# Editing a nanobody against a bacterial SCP2 domain-containing protein

The target, an SCP2 domain-containing protein: MIAESKKAKPARDRNKPDVSGPQAARTCEELLRSMPYGFNPGAAGGLEAVYQFEVTGSESFTAHLQIAGGICTYHSGPAAKPDVIVKTPADVWLAVSKGEIDGQQAFMTGKYKVDGDISLLLRLKSIFSG

The starting nanobody, numbered sequentially along its chain: QVQLVESGGGLVQAGGSLRLSCAASGRTSSILFVGWFRQAPGKEREIVGAINWNDGKAYYADSVRGRVTISRDYAQNTVYLQMNSLKPEDTAVYYCAALVLSSSGVVSIKDYFVYWGQGTQVTVSS

Co-folded model of the target and the binder:
């Protein structure tokens, strides 16, 4: 599955967390910025790829994750040459990432769209499972 | 390199049930998913559901959730679509299709499925 929500914390836990209600990834942008924290370089196995996310709906932005040299980094805006583009409403991607809906179910029923290398989409859960 | 053949279509009364079969042959090891699609006259082809070829987990369109079940017989390389509580609105040609490793430039879920059967007609009478 694509959901990795339970482990998505900032790299520095001493940063003050929100002490009222749920605080982790309240927005799709926060989620995507936190994904490098959950990156599993062993599962990536030397992968070099760029995942672009085009988010719509309650949030509207583009960002990309670059994986190279066993490192994943977050970047605002479009990449020059993305290998896969995930086109998703913010609410959908949040729900998938928190495990509220099954990610493959969402993909197969068209809740979000993917352009490019689908095999990279299918690898997301293993690469970002921490 | 993958061939798909649907069977089991026909005429059925509203409220009835029907099971469709999709027999796969050729390079079936390349299959990631088998999907069931349908196309009613004058409408676009739409997904009904799909099954992960290797682990057998099935996924369903919202419009049919709770009324259909997709299953797999690994030994016979066959996927089934069990449809219950059929309605006249389910009248369509039903297709099975295979999603295989990797393709690019696609814009909708049906574009990821590269190999298609010829279809089987399901007619639900009132």
């Amino acid at each position: 599955m694509i959901a990795e929500s339970k482990k998505a914390k900032p790299a520095r836990d001493r940063n003050k967390p929100d002490v009222s209600g749920p605080q982790a990834a309240r927005t799709c942008e926060e989620l995507l910025r936190s994904m490098p924290y959950g990156f599993n370089p062993g599962a990536a196995g030397g992968l070099e790829a760029v995942y672009q996310f085009e988010v719509t709906g309650s949030e509207s932005f583009t960002a990309h994750l670059q994986i190279a040299g066993g490192i994943c980094t977050y970047h605002s805006g479009p990449a020059a040459k993305p290998d896969v583009i995930v086109k998703t409403p913010a609410d959908v991607w949040l729900a998938v990432s928190k495990g509220e809906i099954d990610g493959q179910q969402a993909f197969m029923t068209g809740k979000y769209k993917v352009d490019g290398d689908i095999s990279l989409l299918l690898r997301l859960k293993s690469i970002f499972s921490g | 390199q993958v061939q798909l053949v649907e069977s089991g279509g026909g005429l059925v009364q509203a409220g009835g049930s029907l099971r469709l079969s999709c027999a796969a042959s050729g390079r079936t090891s390349s299959i990631l998913f088998v999907g069931w699609f349908r196309q009613a006259p004058g409408k676009e082809r739409e997904i009904v559901g799909a099954i992960n070829w290797n682990d057998g987990k099935a996924y369903y369109a919202d419009s049919v959730r709770g009324r259909v079940t997709i299953s797999r017989d690994y030994a016979q390389n066959t996927v089934y679509l069990q449809m219950n509580s059929l309605k006249p609105e389910d009248t369509a040609v039903y297709y099975c299709a295979a999603l295989v490793l990797s393709s690019s430039g696609v814009v909708s879920i049906k574009d990821y499925f590269v190999y298609w059967g010829q279809g089987t007609q399901v007619t639900v009478s009132s």

Every structure and binding outcome here is a model's prediction, not a measurement.

## CDR1 and the middle of CDR3

The first design combined Leu32Trp in CDR1 with Tyr112Val in CDR3. The starting nanobody had no reliable modelled placement, so neither old residue had known partners. With these edits, the predicted complex seemed more loosely bound. Its placement was uncertain too, leaving no contacts to explain the drop, and the start remained the baseline.

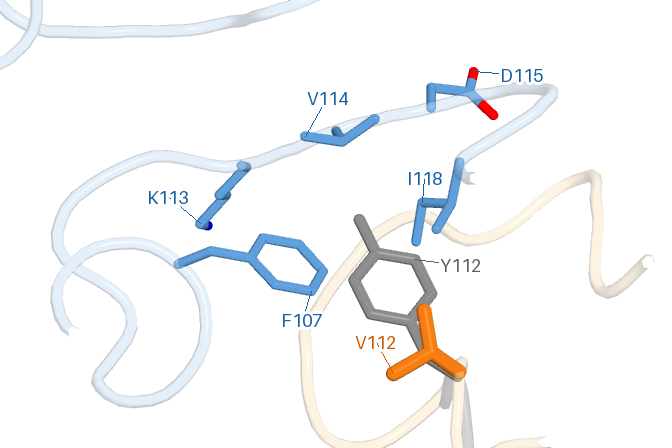
Tyr112Val near the target's Phe107 and Val114, with the old side chain gray, the new one orange and target residues blue. The close-ups each come from a single predicted structure, whose polar contacts are dashed; the text counts only contacts that most of the models share.

Next came Ser102Thr, at a CDR3 position whose contacts were likewise unknown. Predicted affinity went up, and this became the baseline. The nanobody now had a credible pose, with Thr102 resting against the target's Gly116. Threonine keeps serine's hydroxyl and adds a methyl group, which may have restrained the loop and helped it fit against the exposed backbone of glycine.

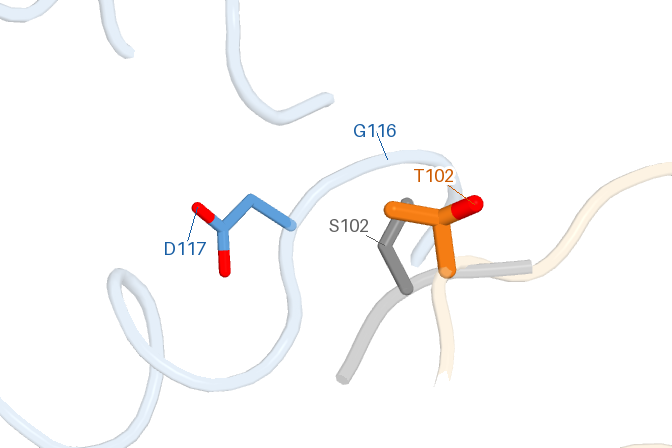
Ser102Thr beside the target's Gly116 and Asp117, with the old binder laid onto the new pose.

Leu32Phe and Ser104Asn were tried together. The binder's Leu32 had packed against the target's Ile118, while its Ser104 grazed the target's Asp115. Modelled affinity worsened, and both edits were dropped. The pose became uncertain again. A rigid ring may have fitted poorly where leucine sat, though the asparagine could also have been responsible.

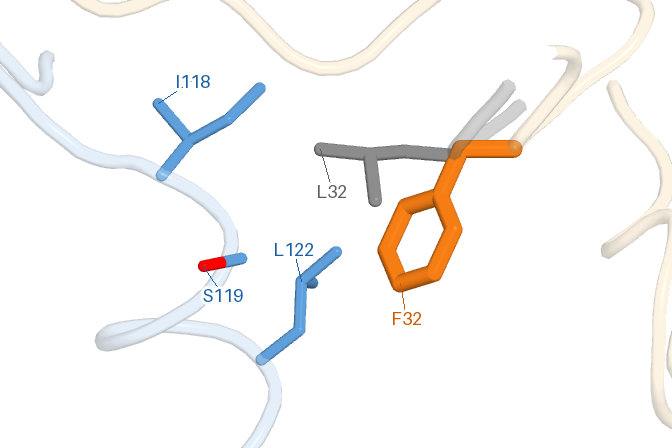
Leu32Phe with the target's Ile118, Ser119 and Leu122.

Phe113Tyr added a hydroxyl to a CDR3 ring that lightly touched the target's Met108. Predicted binding was greatly diminished, and phenylalanine stayed. No dependable pose remained. So slight a contact hardly explains the loss, but the ring may have supported the loop's fold in a space unsuited to a polar group.

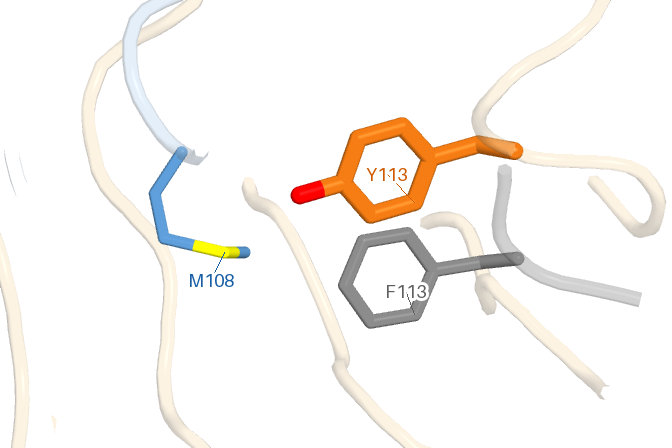
Phe113Tyr with the target's Met108.

Ser103Asp changed a CDR3 residue that brushed the target's Asp115 and Gly116. The outcome was a loss of computed binding, so the baseline stood. The variant could not be placed with confidence. Plausibly, its new negative charge was repelled by the target's Asp115.

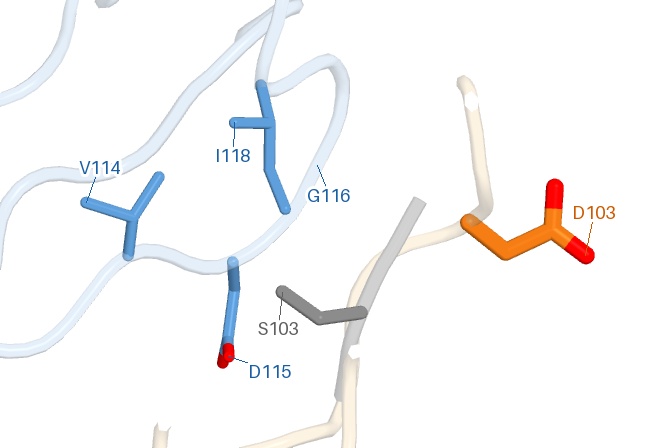
Ser103Asp laid onto the earlier pose, near the target's Val114, Asp115 and Gly116.

## Around the target's Gln104, Asp115 and Ile118

The next design carried Leu32Val, Tyr59Asn, Leu99Val and Gly105Arg. Both binder leucines had packed on the target's Ile118, and the binder's Gly105 just reached Asp115. Tyr59, in CDR2, had hydrogen-bonded to the target's Gln104 and lain against Gln104, Gln105 and Met108.

The prediction was a large loss of affinity, and nothing was kept. There was no trustworthy pose to inspect. Shrinking three packing residues probably removed useful surface, and replacing glycine may have strained the loop, but these effects could not be separated.

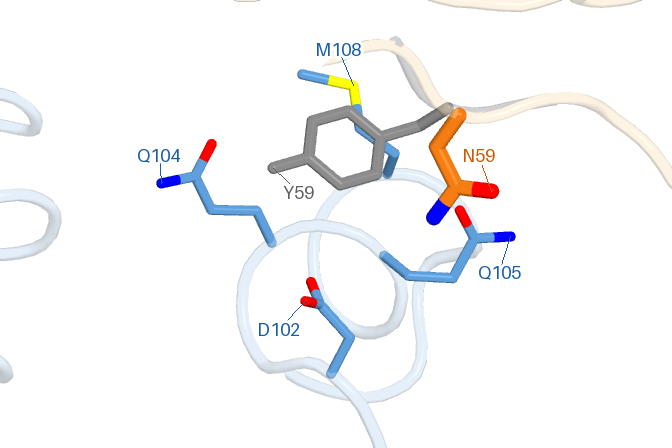
Tyr59Asn laid onto the earlier pose, with the target's Gln104, Gln105 and Met108.

Ser104Arg lengthened a CDR3 side chain that had made only glancing contact with the target's Asp115. With this edit, the modelled complex seemed more tightly bound, giving a new baseline.

Arg104 itself still only grazed Asp115, but two hydrogen bonds appeared nearby. One joined the backbones of the binder's Leu101 and the target's Ile118, and the other linked the binder's Thr102 to the backbone of the target's Gly116. Although no salt bridge was seen, a positive charge near the aspartate may have helped the loop settle.

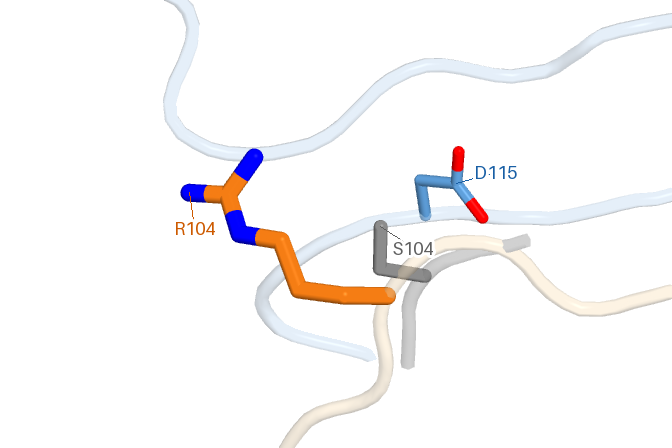
Ser104Arg with the target's Asp115.

Leu32Tyr was then paired with Thr102Leu. The binder's Leu32 now nestled against the target's Ile118, Ser119 and Leu122, and its Thr102 held the bond to Gly116. Predicted affinity fell sharply, and the pair was discarded. No convincing pose emerged. A leucine side chain cannot form hydrogen bonds, and tyrosine may have crowded the site at position 32, so either edit could have contributed.

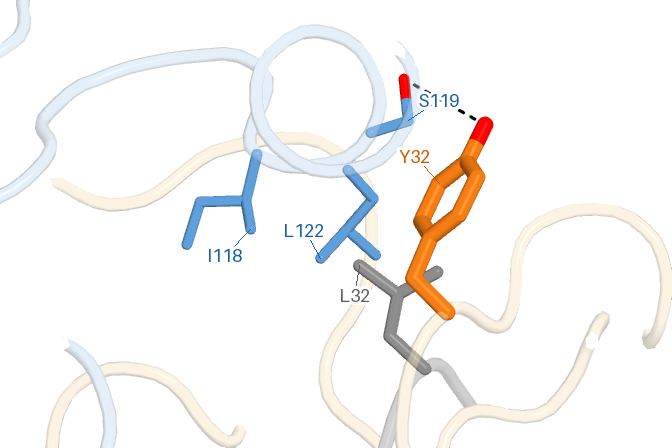
Leu32Tyr with the target's Ile118, Ser119 and Leu122.

## CDR3 against the target's Phe107 and Met108

Ile109Met replaced a branched CDR3 side chain that packed on the target's Phe107 and Met108. Computed affinity worsened greatly, leaving the baseline unchanged.

Methionine kept both partners, and the binder's Asp62 gained a salt bridge to the target's Lys111. However, the binder's Leu32 lost its packing on Ile118, and the hydrogen bonds from its Leu101 and Thr102 disappeared. In this version of the loop, the longer side chain apparently shifted the fit at the expense of contacts elsewhere.

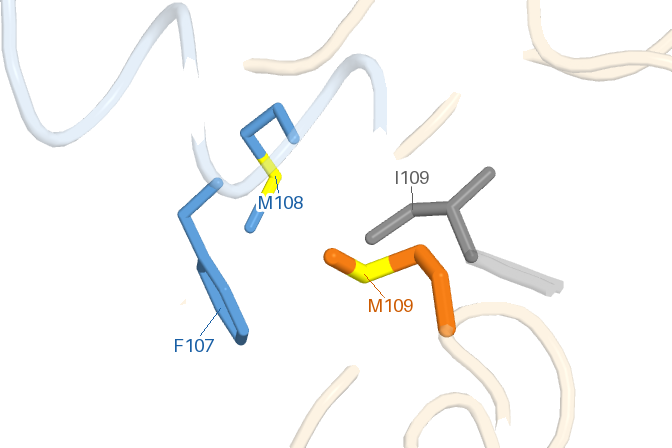
Ile109Met with the target's Phe107 and Met108.

Phe33Ser, Tyr59Trp, Ser103Val and Ile109Pro came as a set. The binder's Phe33, in CDR1, had covered the target's Gln104, Met108 and Leu122. Its Tyr59 had bonded to Gln104 and packed on that helix, and its Ile109 had met Phe107 and Met108. Its Ser103 had hydrogen-bonded to the backbone at the target's Val114 and Gly116.

Predicted binding was much weaker, and the set was abandoned. The pose was unresolved. Since three of the edits reshaped the packing around the target's Met108, disruption there was a reasonable suspect.

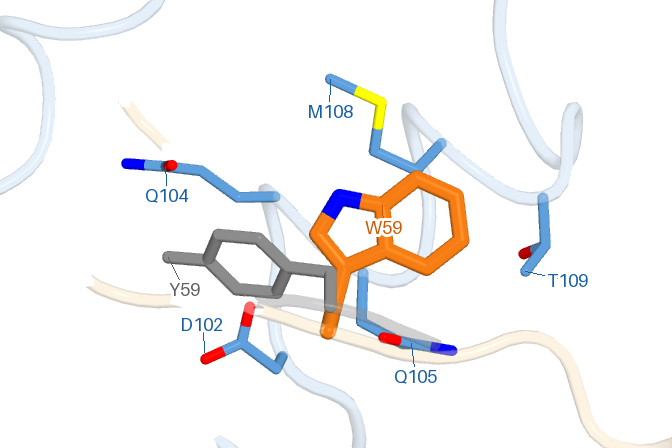
Tyr59Trp laid onto the earlier pose, near the target's Gln104, Gln105 and Met108.

Another design combined Ser103Pro, Val107Ser, Ile109Met and Val114Thr, all in CDR3. The binder's Ser103 and Ile109 had the contacts just described, its Val107 made a backbone hydrogen bond to the target's Lys113, and its Val114 had no consistent partner. The outcome was a gain in predicted binding, and all four entered the baseline.

The contacts did not explain this. Pro103 only skimmed the target's Gly116, Ser107 only skimmed Lys113, and the binder's Thr114 stayed out of steady contact. Met109 still packed on Phe107 and Met108, while the binder's Leu101 lost its backbone bond. Proline might have stiffened the loop usefully, but no single edit could be credited. Since Ile109Met had fared badly alone, its effect may have depended on its neighbors.

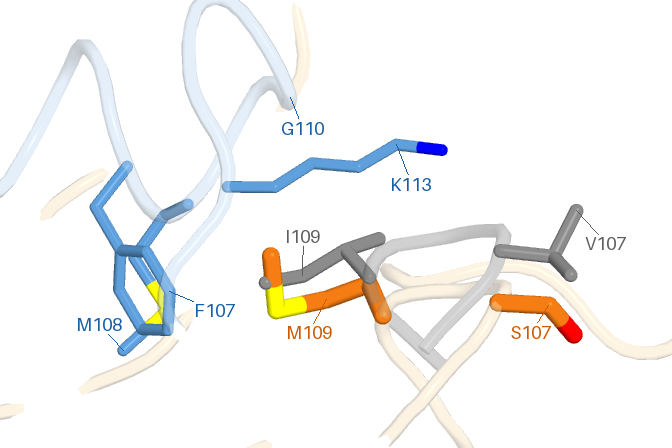
Ile109Met and Val107Ser with the target's Phe107, Met108 and Lys113.

Val106Tyr and Phe113Met followed. The binder's Val106 had no regular target contact, whereas its Phe113 packed on the target's Met108. The model predicted a steep loss of affinity, and neither edit was retained. Tyr106 made only a faint contact with the target's Asp115, Met113 had no lasting partner, and the binder's Leu32 came off Ser119. This fitted the idea that phenylalanine supported the interface, although Val106Tyr may have shared the blame.

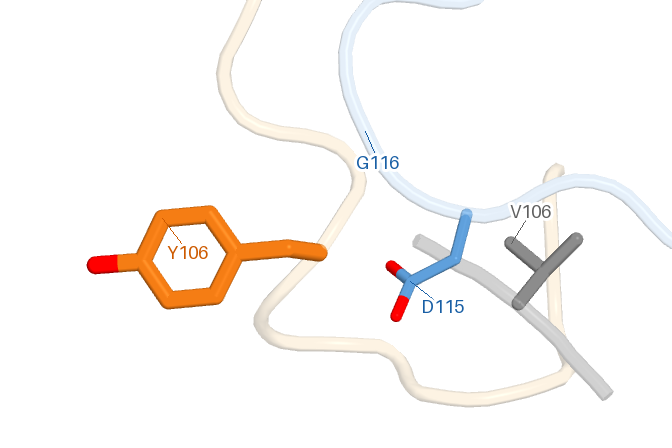
Val106Tyr near the target's Asp115 and Gly116, with the old binder laid onto the new pose.

## CDR2 and the neighboring loops

One design brought together Phe33Val, Asn52Asp, Leu99Tyr and Phe113Tyr. On the target, Phe33 had contacted Gln104, Met108 and Leu122, Asn52 had hydrogen-bonded to Gln104, Leu99 had packed on Ile118, and Phe113 on Met108. The predicted complex seemed far more loosely bound, so the baseline held. No reliable placement was found. Phe113Tyr had already been costly alone, and losing the ring at position 33 may have compounded that.

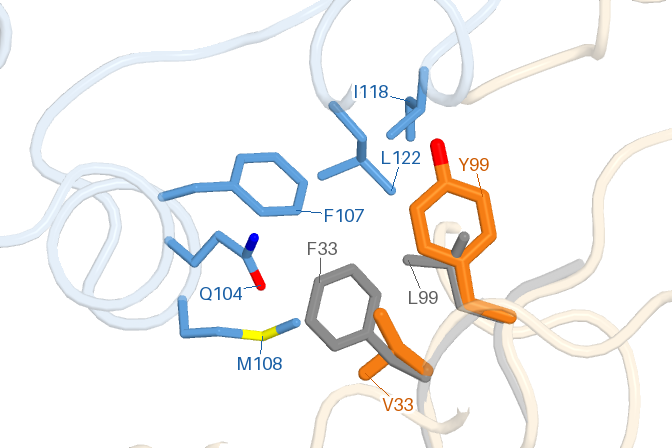
Leu99Tyr and Phe33Val laid onto the earlier pose, with the target's Gln104, Met108, Ile118 and Leu122.

Asn54Ser in CDR2 and Val100Thr in CDR3 altered two residues without steady target contacts. Predicted affinity went up, and both joined the baseline. Neither new side chain engaged the target consistently, so the contacts offered no explanation. An indirect effect on loop shape was possible.

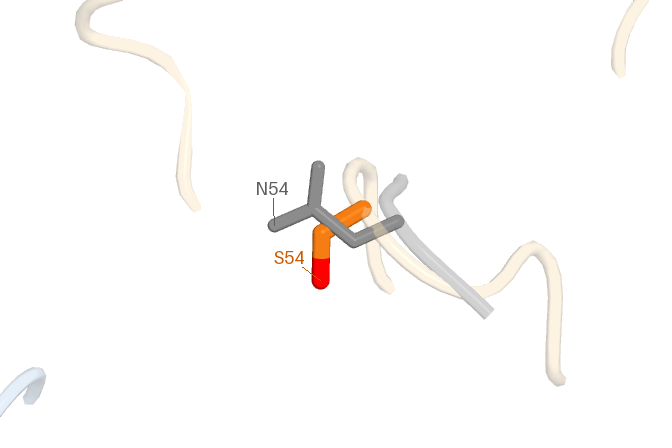
Asn54Ser, with no target residue close enough to be drawn.

Phe33Leu, Asn52Gln, Ser107His and Phe113Met were tested together. The binder's Phe33 and Asn52 had kept their contacts around the target's Gln104, while its Ser107 lightly touched Lys113 and its Phe113 lightly touched Met108. Modelled affinity worsened markedly, and none was adopted. The pose was again uncertain. Removing two aromatic rings and lengthening a hydrogen-bonding side chain could each have spoiled the fit.

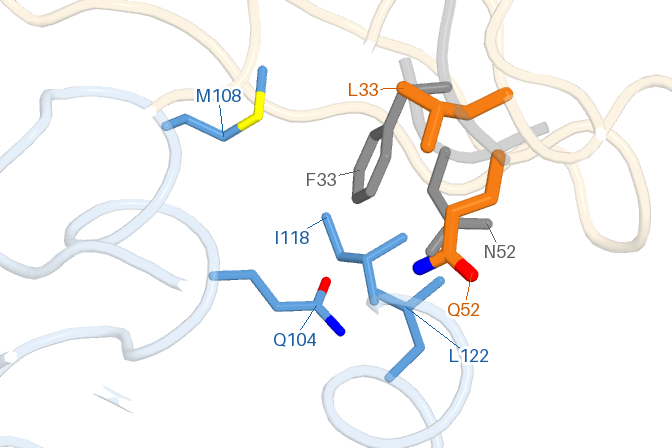
Phe33Leu and Asn52Gln with the target's Gln104, Met108, Ile118 and Leu122.

## The whole interface

The best design overall carried Asn54Ser, Val100Thr, Ser102Thr, Ser103Pro, Ser104Arg, Val107Ser, Ile109Met and Val114Thr. It had a confidently modelled interface and was predicted to bind far better than the start.

Its sequence: QVQLVESGGGLVQAGGSLRLSCAASGRTSSILFVGWFRQAPGKEREIVGAINWSDGKAYYADSVRGRVTISRDYAQNTVYLQMNSLKPEDTAVYYCAALTLTPRGVSSMKDYFTYWGQGTQVTVSS

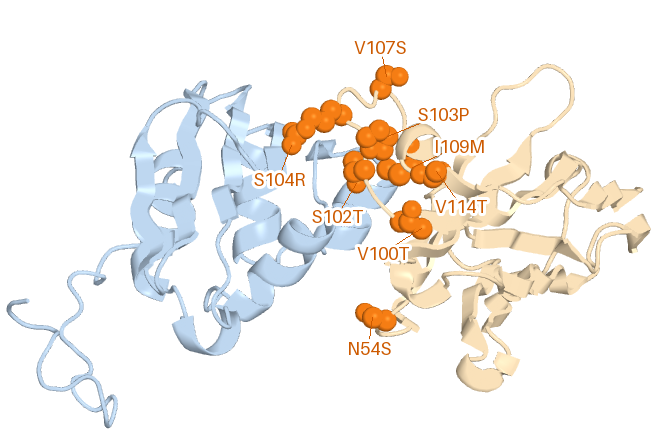
The final complex, with the target pale blue, the binder pale orange and side chains that differ from the start as orange spheres.

The predictions favored hydrophobic cover for the target's Phe107, Met108, Ile118 and Leu122. The binder's Phe33, Ala50 and Met109 met Met108, its Met109 and Tyr112 met Phe107, and its Leu32 and Leu99 met Ile118. Phe33 also reached Leu122.

They also favored polar partners around that patch. The binder's Asn52 and Tyr59 hydrogen-bonded to the target's Gln104, its Tyr60 backbone bonded to Gln105, and its Lys57 formed a salt bridge with Asp102.

In CDR3, the best-supported choices were a small, branched hydroxyl side chain at 102 and arginine at 104, each a predicted gain on its own. The binder's Thr102 bonded to the target's Gly116 backbone, and its Arg104 lay on Asp115 and bonded to the backbone of Pro82. The binder's Gly105 and Tyr112 added hydrogen bonds to the target's Asp115 and Val114, respectively.

The predictions argued against aspartate at binder position 103, tyrosine at 113, and Ile109Met without its accompanying edits. Every design that replaced the binder's Leu32, Phe33, Asn52, Tyr59 or Leu99 also had weaker predicted binding. Those residues were never changed alone, so the evidence favored keeping them without showing how much each mattered.